# Minibinder variants against a Bacillales GrpB family protein

The target was a GrpB family protein from Bacillales. Its binding site spanned several helices, with aromatic, aliphatic and lysine side chains, and an adjoining region of strands and charged loops.

Target sequence: MSKSRVQLHHYDPAWPLVYKEEYKRIRQVLMDDKKRIEHIGSTSIPNLAAKPIIDILVGIPQLGKFTECVEPLSSIGYEYVPKPEWKERKFFRKGPKGNGTFHLHICEIHGTEWTEKLAFRDYLRTQPEKAKEYEALKRQLAHSHQEDRSLYTEKKTPFIRSVIEDMYSQKS

The starting binder had 65 residues, forming two helices joined by a loop: SRQERINALFVLLISLVDQMNEVDDQDYEGEAPEPTPRGIALSEMERFLFSLAMATIARIKELEQ

Predicted structure:
Amino acid sequence: MSKSRVQLHHYDPAWPLVYKEEYKRIRQVLMDDKKRIEHIGSTSIPNLAAKPIIDILVGIPQLGKFTECVEPLSSIGYEYVPKPEWKERKFFRKGPKGNGTFHLHICEIHGTEWTEKLAFRDYLRTQPEKAKEYEALKRQLAHSHQEDRSLYTEKKTPFIRSVIEDMYSQKS
Amino acid sequence: SRQERINALFVLLISLVDQMNEVDDQDYEGEAPEPTPRGIALSEMERFLFSLAMATIARIKELEQ
Repeated sequence: MSKSRVQLHHYDPAWPLVYKEEYKRIRQVLMDDKKRIEHIGSTSIPNLAAKPIIDILVGIPQLGKFTECVEPLSSIGYEYVPKPEWKERKFFRKGPKGNGTFHLHICEIHGTEWTEKLAFRDYLRTQPEKAKEYEALKRQLAHSHQEDRSLYTEKKTPFIRSVIEDMYSQKS
Repeated sequence: SRQERINALFVLLISLVDQMNEVDDQDYEGEAPEPTPRGIALSEMERFLFSLAMATIARIKELEQ
């Protein structure tokens, strides 16, 4: 049996509720008001299709002290997974792949990782109608080309390249 | 038009989200104790895609003012 891939699901309004219950568990074992816990990633953005993985960002005052979180998080099912190429965050995983999966990231509060991930989430949260429009477009394109998925990808690539070129050209 | 450019940039933004999800799926099994060339490449690709997504957001906001 090889690795399994997690599929995209339509937005599920239960995802914020699942996060809220996990937040309570995390808050209870960390027991420190200086640590901030946030719902991030695609499941935190209304109307956006996402893999059903609840991504959680925990901001702590000093990233090097993440080791103090390892045992408390383990008591509620999180395994520390070393990612040595990741310099600004630490990764923890809970639950089976693709069903009830939580990914928890620890970063330095108010650092670059913290600030940028929250700004990204917050912006997309202001665009629920655009996320819904894009999901509808994506479904129509997939339906129109269901026998030839490579044609779907080919149509997106020139558009993406064109917008990138326009973006940089307009800034000059 | 200005609105057409904003709409195109938003489509780009969501496409970048899709690409970041694909990179994350490929990186799911990167559990080596030391950095590997593949792990470094995936990490660099994720940072590039996210940086481009943030630049896209900034451009949309400029056009909306």

All structures and outcomes here were computed from models of the binding interface, and none was measured. Each variant was made from, and compared with, the best design up to that point, called the baseline. Residues belong to the binder unless marked as the target's.

1. R5Y and Y28F altered helix 1, where R5 hydrogen-bonded to target Q170 and Y28 lay against target R93, K97 and H103. The result was a large predicted loss. The model could not place this binder reliably, so neither substitution could be singled out.

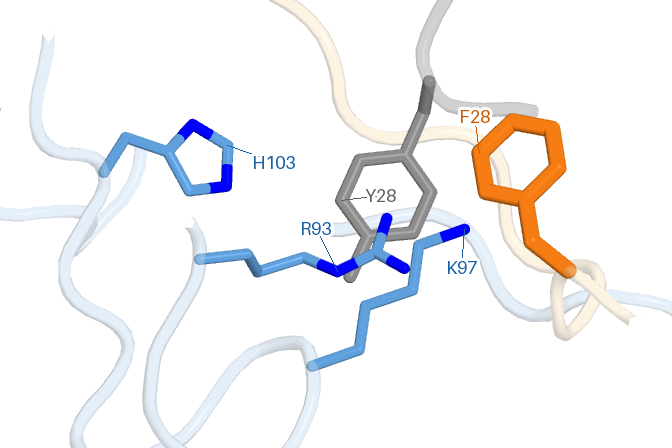
Y28F laid onto the baseline pose beside target R93, K97 and H103, with the old side chain gray, the new one orange and target residues blue. Throughout, dashed lines are the polar contacts of just the one model drawn; the text follows the consensus of the predictions, so the two can differ.

2. A32M and E34W enlarged two loop residues. A32 had grazed target P82, and E34 had no consistent partner. The pair was computed to be strongly unfavorable. No dependable binding pose emerged, and the sparse original contacts did not explain why.

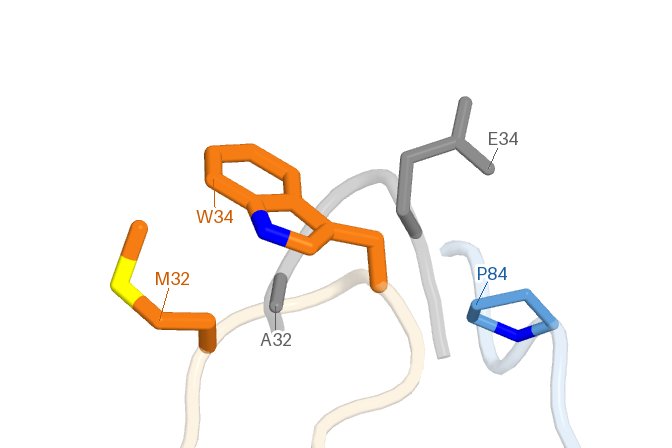
A32M and E34W overlaid on the baseline pose near target P84.

3. I14F and I40N changed one residue in each helix. I14 rested on target L48 and Y134, while I40 only brushed target E85. Predicted affinity fell sharply. The modelled complex was too uncertain to show whether the larger ring, the polar asparagine or both were responsible.

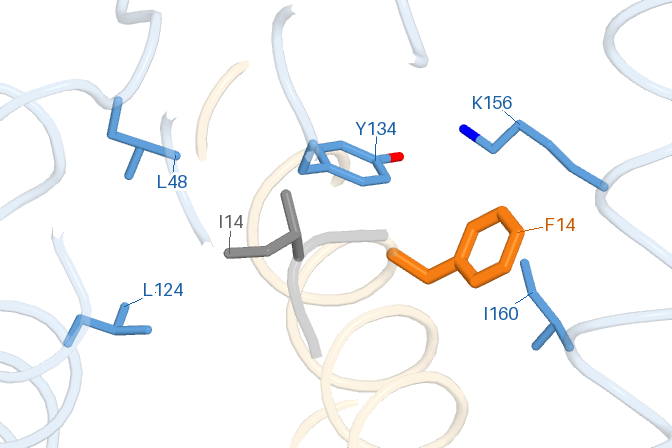
I14F overlaid on the baseline pose among target L48, L124 and Y134.

4. E22I and A32Y replaced residues that just reached target R5 and P82, respectively. By the model, this variant was far less likely to bind. It had no trustworthy pose, leaving the cause open, and the starting design remained the baseline.

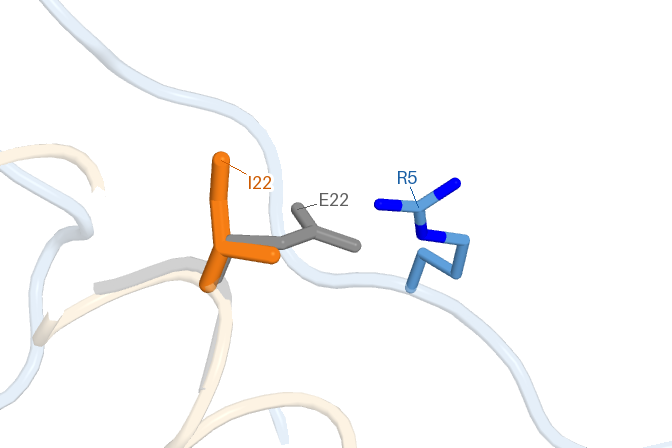
E22I overlaid on the baseline pose next to target R5.

5. F10H and S43H put a histidine in each helix. F10 had contacted target L124, Q127 and K130, and S43 had touched target E85. The pair gave a predicted gain and became the baseline. H10 hydrogen-bonded to target Y123 and Q127. H43 and the unchanged D27 both packed against and hydrogen-bonded to target W86, which Y28 now touched too. Histidine offers a flat ring with polar nitrogens, which plausibly suited these partly aromatic, partly polar sites.

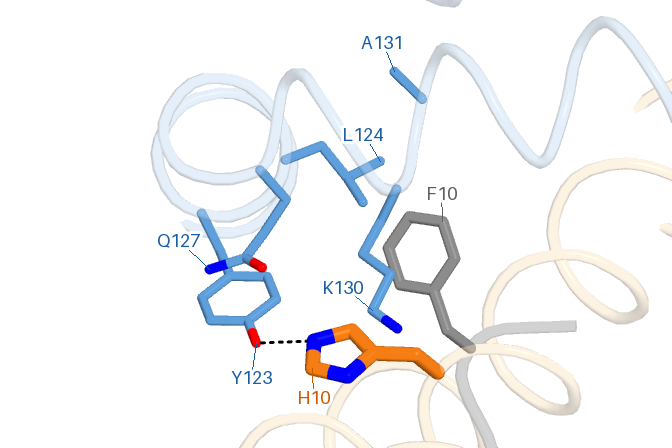
F10H with target Y123, L124, Q127 and K130.

6. E22L and G39L introduced two leucines. In the new baseline, E22 formed a salt bridge with target R149 and leaned on target Y152, while G39 in helix 2 skimmed target E85. The variant was predicted to be strongly deleterious. L22 met target V6 instead, L39 found no lasting partner, and D27 lost its hydrogen bonds to target K83 and W86. A loosened hold on that target loop may have been the cost.

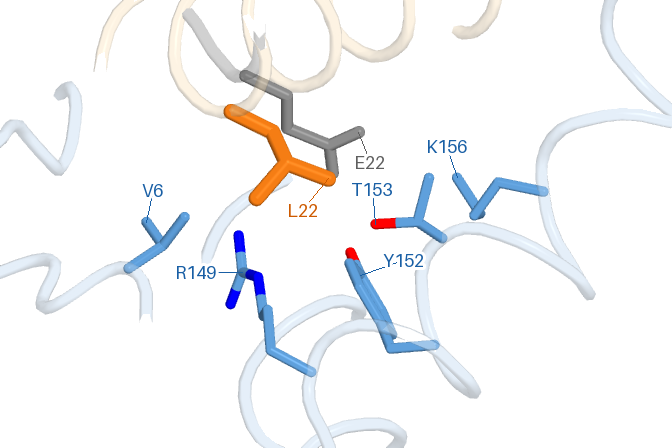
E22L with target V6, R149 and Y152.

7. E22Q neutralized the partner of target R149, and Y28T shortened a side chain lying against target W86, F91, H103 and H105. Predicted affinity hardly moved, and the baseline stood. Q22 only grazed target Y152, while T28 retained contact with target F91 and H103 and a backbone hydrogen bond to target R93. Neither the salt bridge nor the ring seemed essential, although new contacts, including a salt bridge from E46 to target R89, may have compensated.

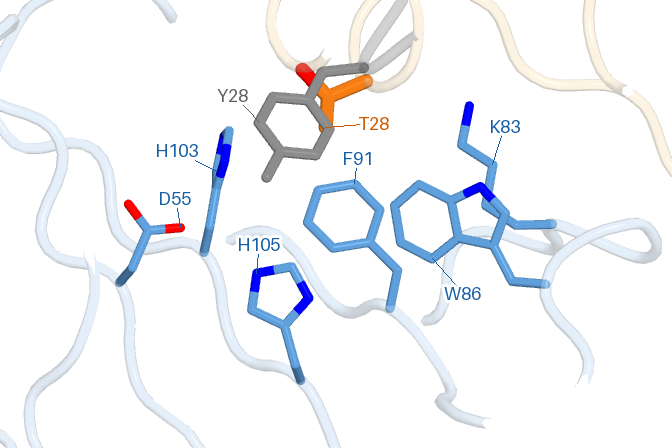
Y28T with target W86, F91, H103 and H105.

8. I40F and F50I exchanged side chains within helix 2, where I40 touched target E85 and F50 covered target E116, K117 and F120. The exchange was computed to be unfavorable. F40 gained no partner, I50 reached only target F120, and H43 lost its hydrogen bond to target W86. Isoleucine probably covered the target helix less well than a broad ring, though its effect was not isolated.

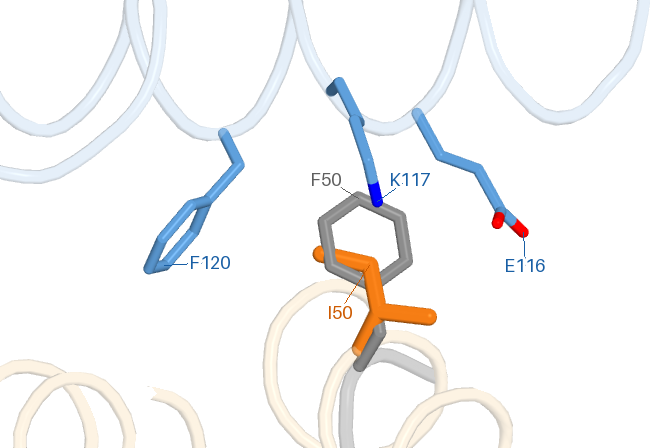
F50I with target E116, K117 and F120.

9. H10I and H43Q replaced both histidines, the first hydrogen-bonded to target Y123 and Q127 and the second to target W86. A predicted loss followed. Those bonds disappeared, although I10 still touched target Q127 and K130, and Q43 bonded to the backbone of target E85. One or both sites may have preferred a larger, flatter side chain.

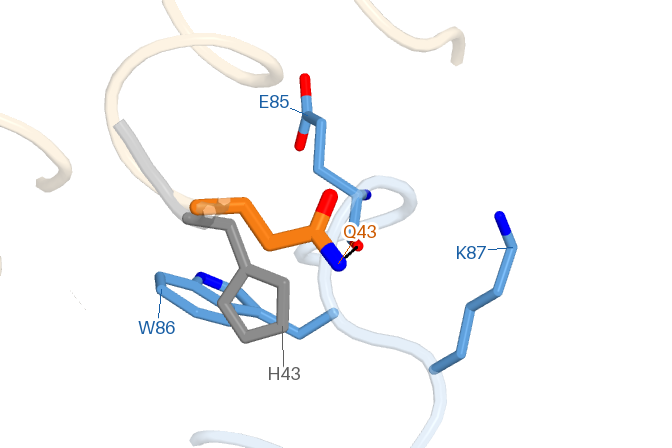
H43Q with target E85, W86 and K87.

10. I14F was made alone, at a position where isoleucine now touched only target Y134. Predicted affinity rose sharply, and the substitution was carried forward. F14 contacted target L48, L124, K130, A131 and Y134, apparently filling a largely hydrophobic pocket that isoleucine had left partly empty. This suggested that the loss in variant 3 came from I40N or from the different background.

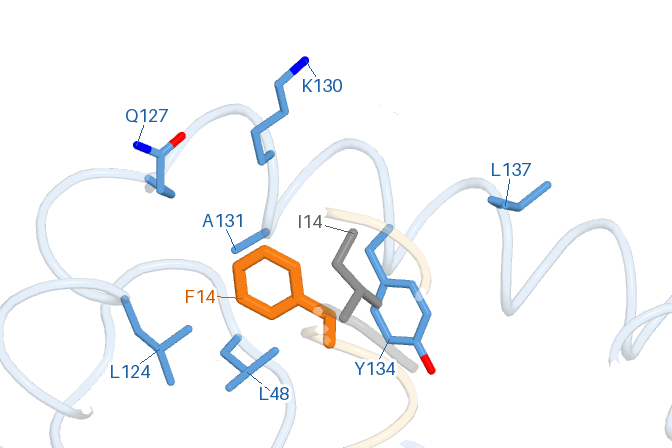
I14F with target L48, L124, K130, A131 and Y134.

11. H10F restored phenylalanine where histidine hydrogen-bonded to target Y123 and Q127. It was predicted to be neutral, and H10 stayed. F10 lay against target Y123, Q127 and K130 without those bonds, so ring packing appeared sufficient. By inference, S43H may have mattered more in variant 5, although F14 had since been added nearby.

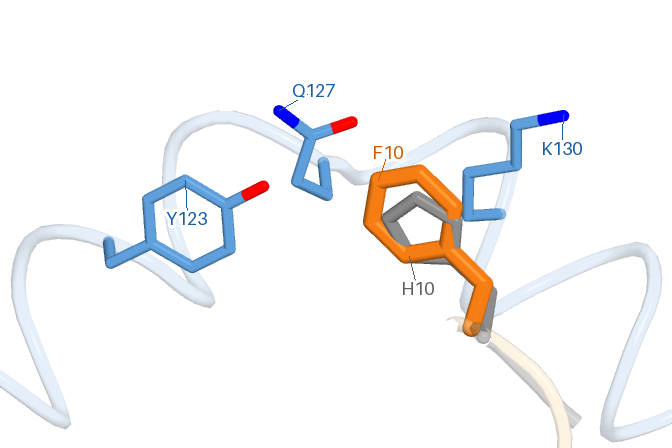
H10F with target Y123, Q127 and K130.

12. D27E and G30L flanked the junction of helix 1 and the loop. Both old residues made backbone hydrogen bonds with target K83, and D27 also formed a salt bridge with that lysine and a hydrogen bond to target W86. The pair was predicted to be beneficial and entered the baseline. E27 and L30 preserved the hydrogen bonds but not the salt bridge, and the backbone bond of Y28 moved from target R93 to target K83. The segment may have settled better along the target loop, but neither substitution could be credited alone.

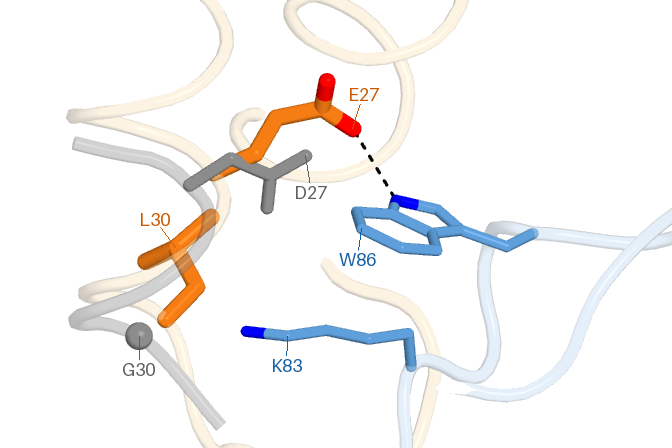
D27E and G30L with target K83 and W86.

13. Y28F removed the hydroxyl from a ring contacting target W86, F91, H103 and H105, while R47Y replaced the helix 2 salt-bridge partner of target E88. The model rated binding far less likely. The binder adopted a different pose, with F28 on target Q28 and M31 and Y47 lacking a stable partner. Losing the charge pair could have contributed, but Y28F, shared with variant 1, was also suspect.

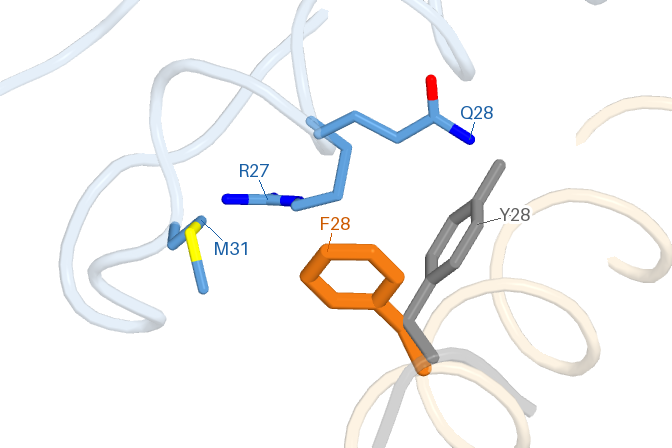
Y28F near target R27, Q28 and M31, with the baseline binder laid onto the variant's pose.

14. S15D added a negative charge in helix 1, where serine touched target Y134. The computed effect was negligible, and S15 was retained. D15 kept that contact and formed a salt bridge with target K156, whose benefit was perhaps offset by the cost of stripping water from both charges.

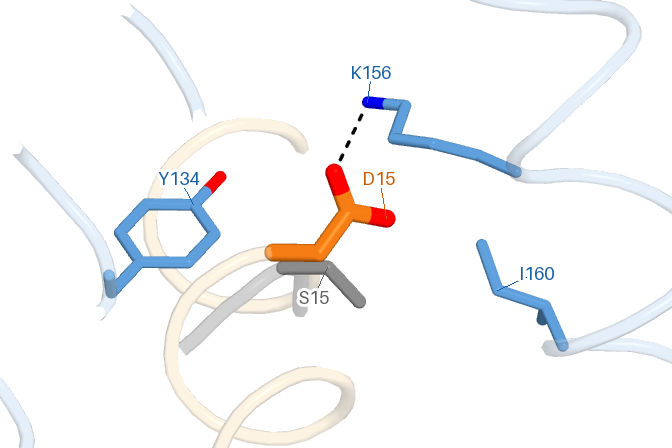
S15D with target Y134, K156 and I160.

15. N21D and H43R placed charges at two polar contacts. N21 hydrogen-bonded to target S42, and H43 to target W86 and E88. Predicted affinity stayed about level, so neither was kept. D21 preserved its bond, while R43 packed against target E85 and W86 without histidine's bonds and sat near the like charge of target R89. Packing by a flat group may therefore have counted most at position 43.

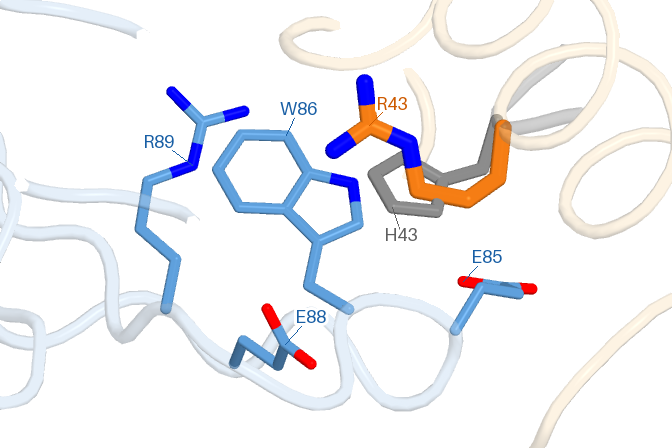
H43R with target E85, W86, E88 and R89.

16. D25W and E29H replaced helix 1 acids that formed salt bridges with target K51 and K97, respectively. The variant was computed to be neutral and was not adopted. W25 lay against target V6, K51 and I53, and H29 against target K97. The added packing, with new contacts elsewhere, seemingly balanced the lost charge pairs.

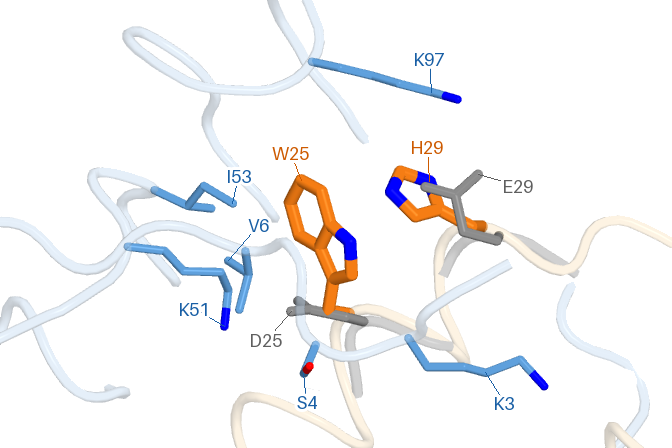
D25W and E29H with target V6, K51, I53 and K97.

17. E31D and E34D shortened two loop acids. E31 formed a salt bridge with target R93, while E34 scarcely reached target P84 and E85. There was no clear predicted gain or loss, and the baseline was unchanged. D31 lost steady contact and D34 remained peripheral, suggesting that this salt bridge contributed little.

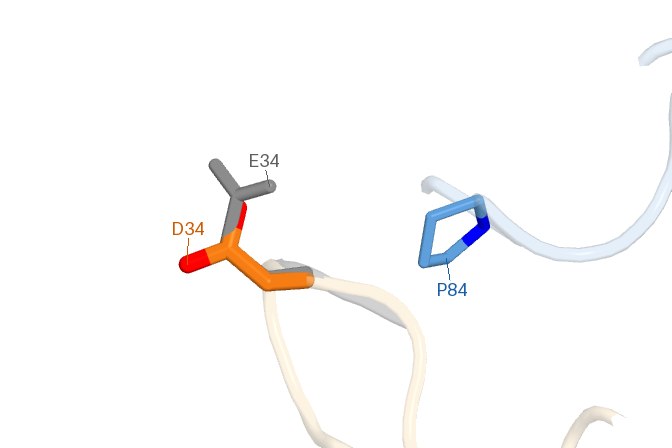
E34D with target P84.

The best design overall was variant 12, which carried F10H, I14F, D27E, G30L and S43H. Its interface was modelled with confidence, and it showed a large predicted gain over the start.

Final sequence: SRQERINALHVLLFSLVDQMNEVDDQEYELEAPEPTPRGIALHEMERFLFSLAMATIARIKELEQ

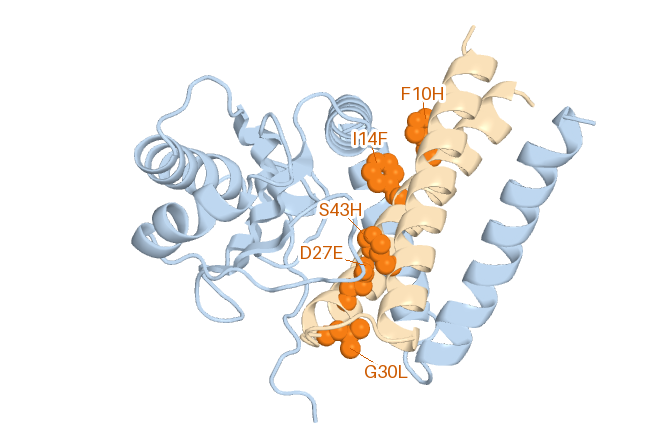
The final complex, with the target pale blue, the binder pale orange and side chains that differ from the start as orange spheres.

Against this target, the predictions most clearly favored phenylalanine at binder position 14, in the pocket lined by target L48, L124 and Y134. Nonpolar V11, L13, V17, F50, M54 and I57 extended that packing across target F120, Y123 and F159, with D18 pairing with target K138. Position 10 accepted either a histidine or a phenylalanine ring. Around target K83 and W86, the predictions favored E27 with L30, backbone hydrogen bonds to the target loop, and a sizeable, flat, polar side chain at position 43.

Salt bridges at positions 15, 22, 25, 29 and 31 could be added or traded with little predicted effect. The predictions disfavored replacing both histidines with isoleucine and glutamine, as well as variants containing Y28F, R47Y, F50I, I40N, G39L, an aliphatic residue at 22 or a bulky one at 32. Each of these came with a second substitution, so the cautions apply most firmly to the pairs tried.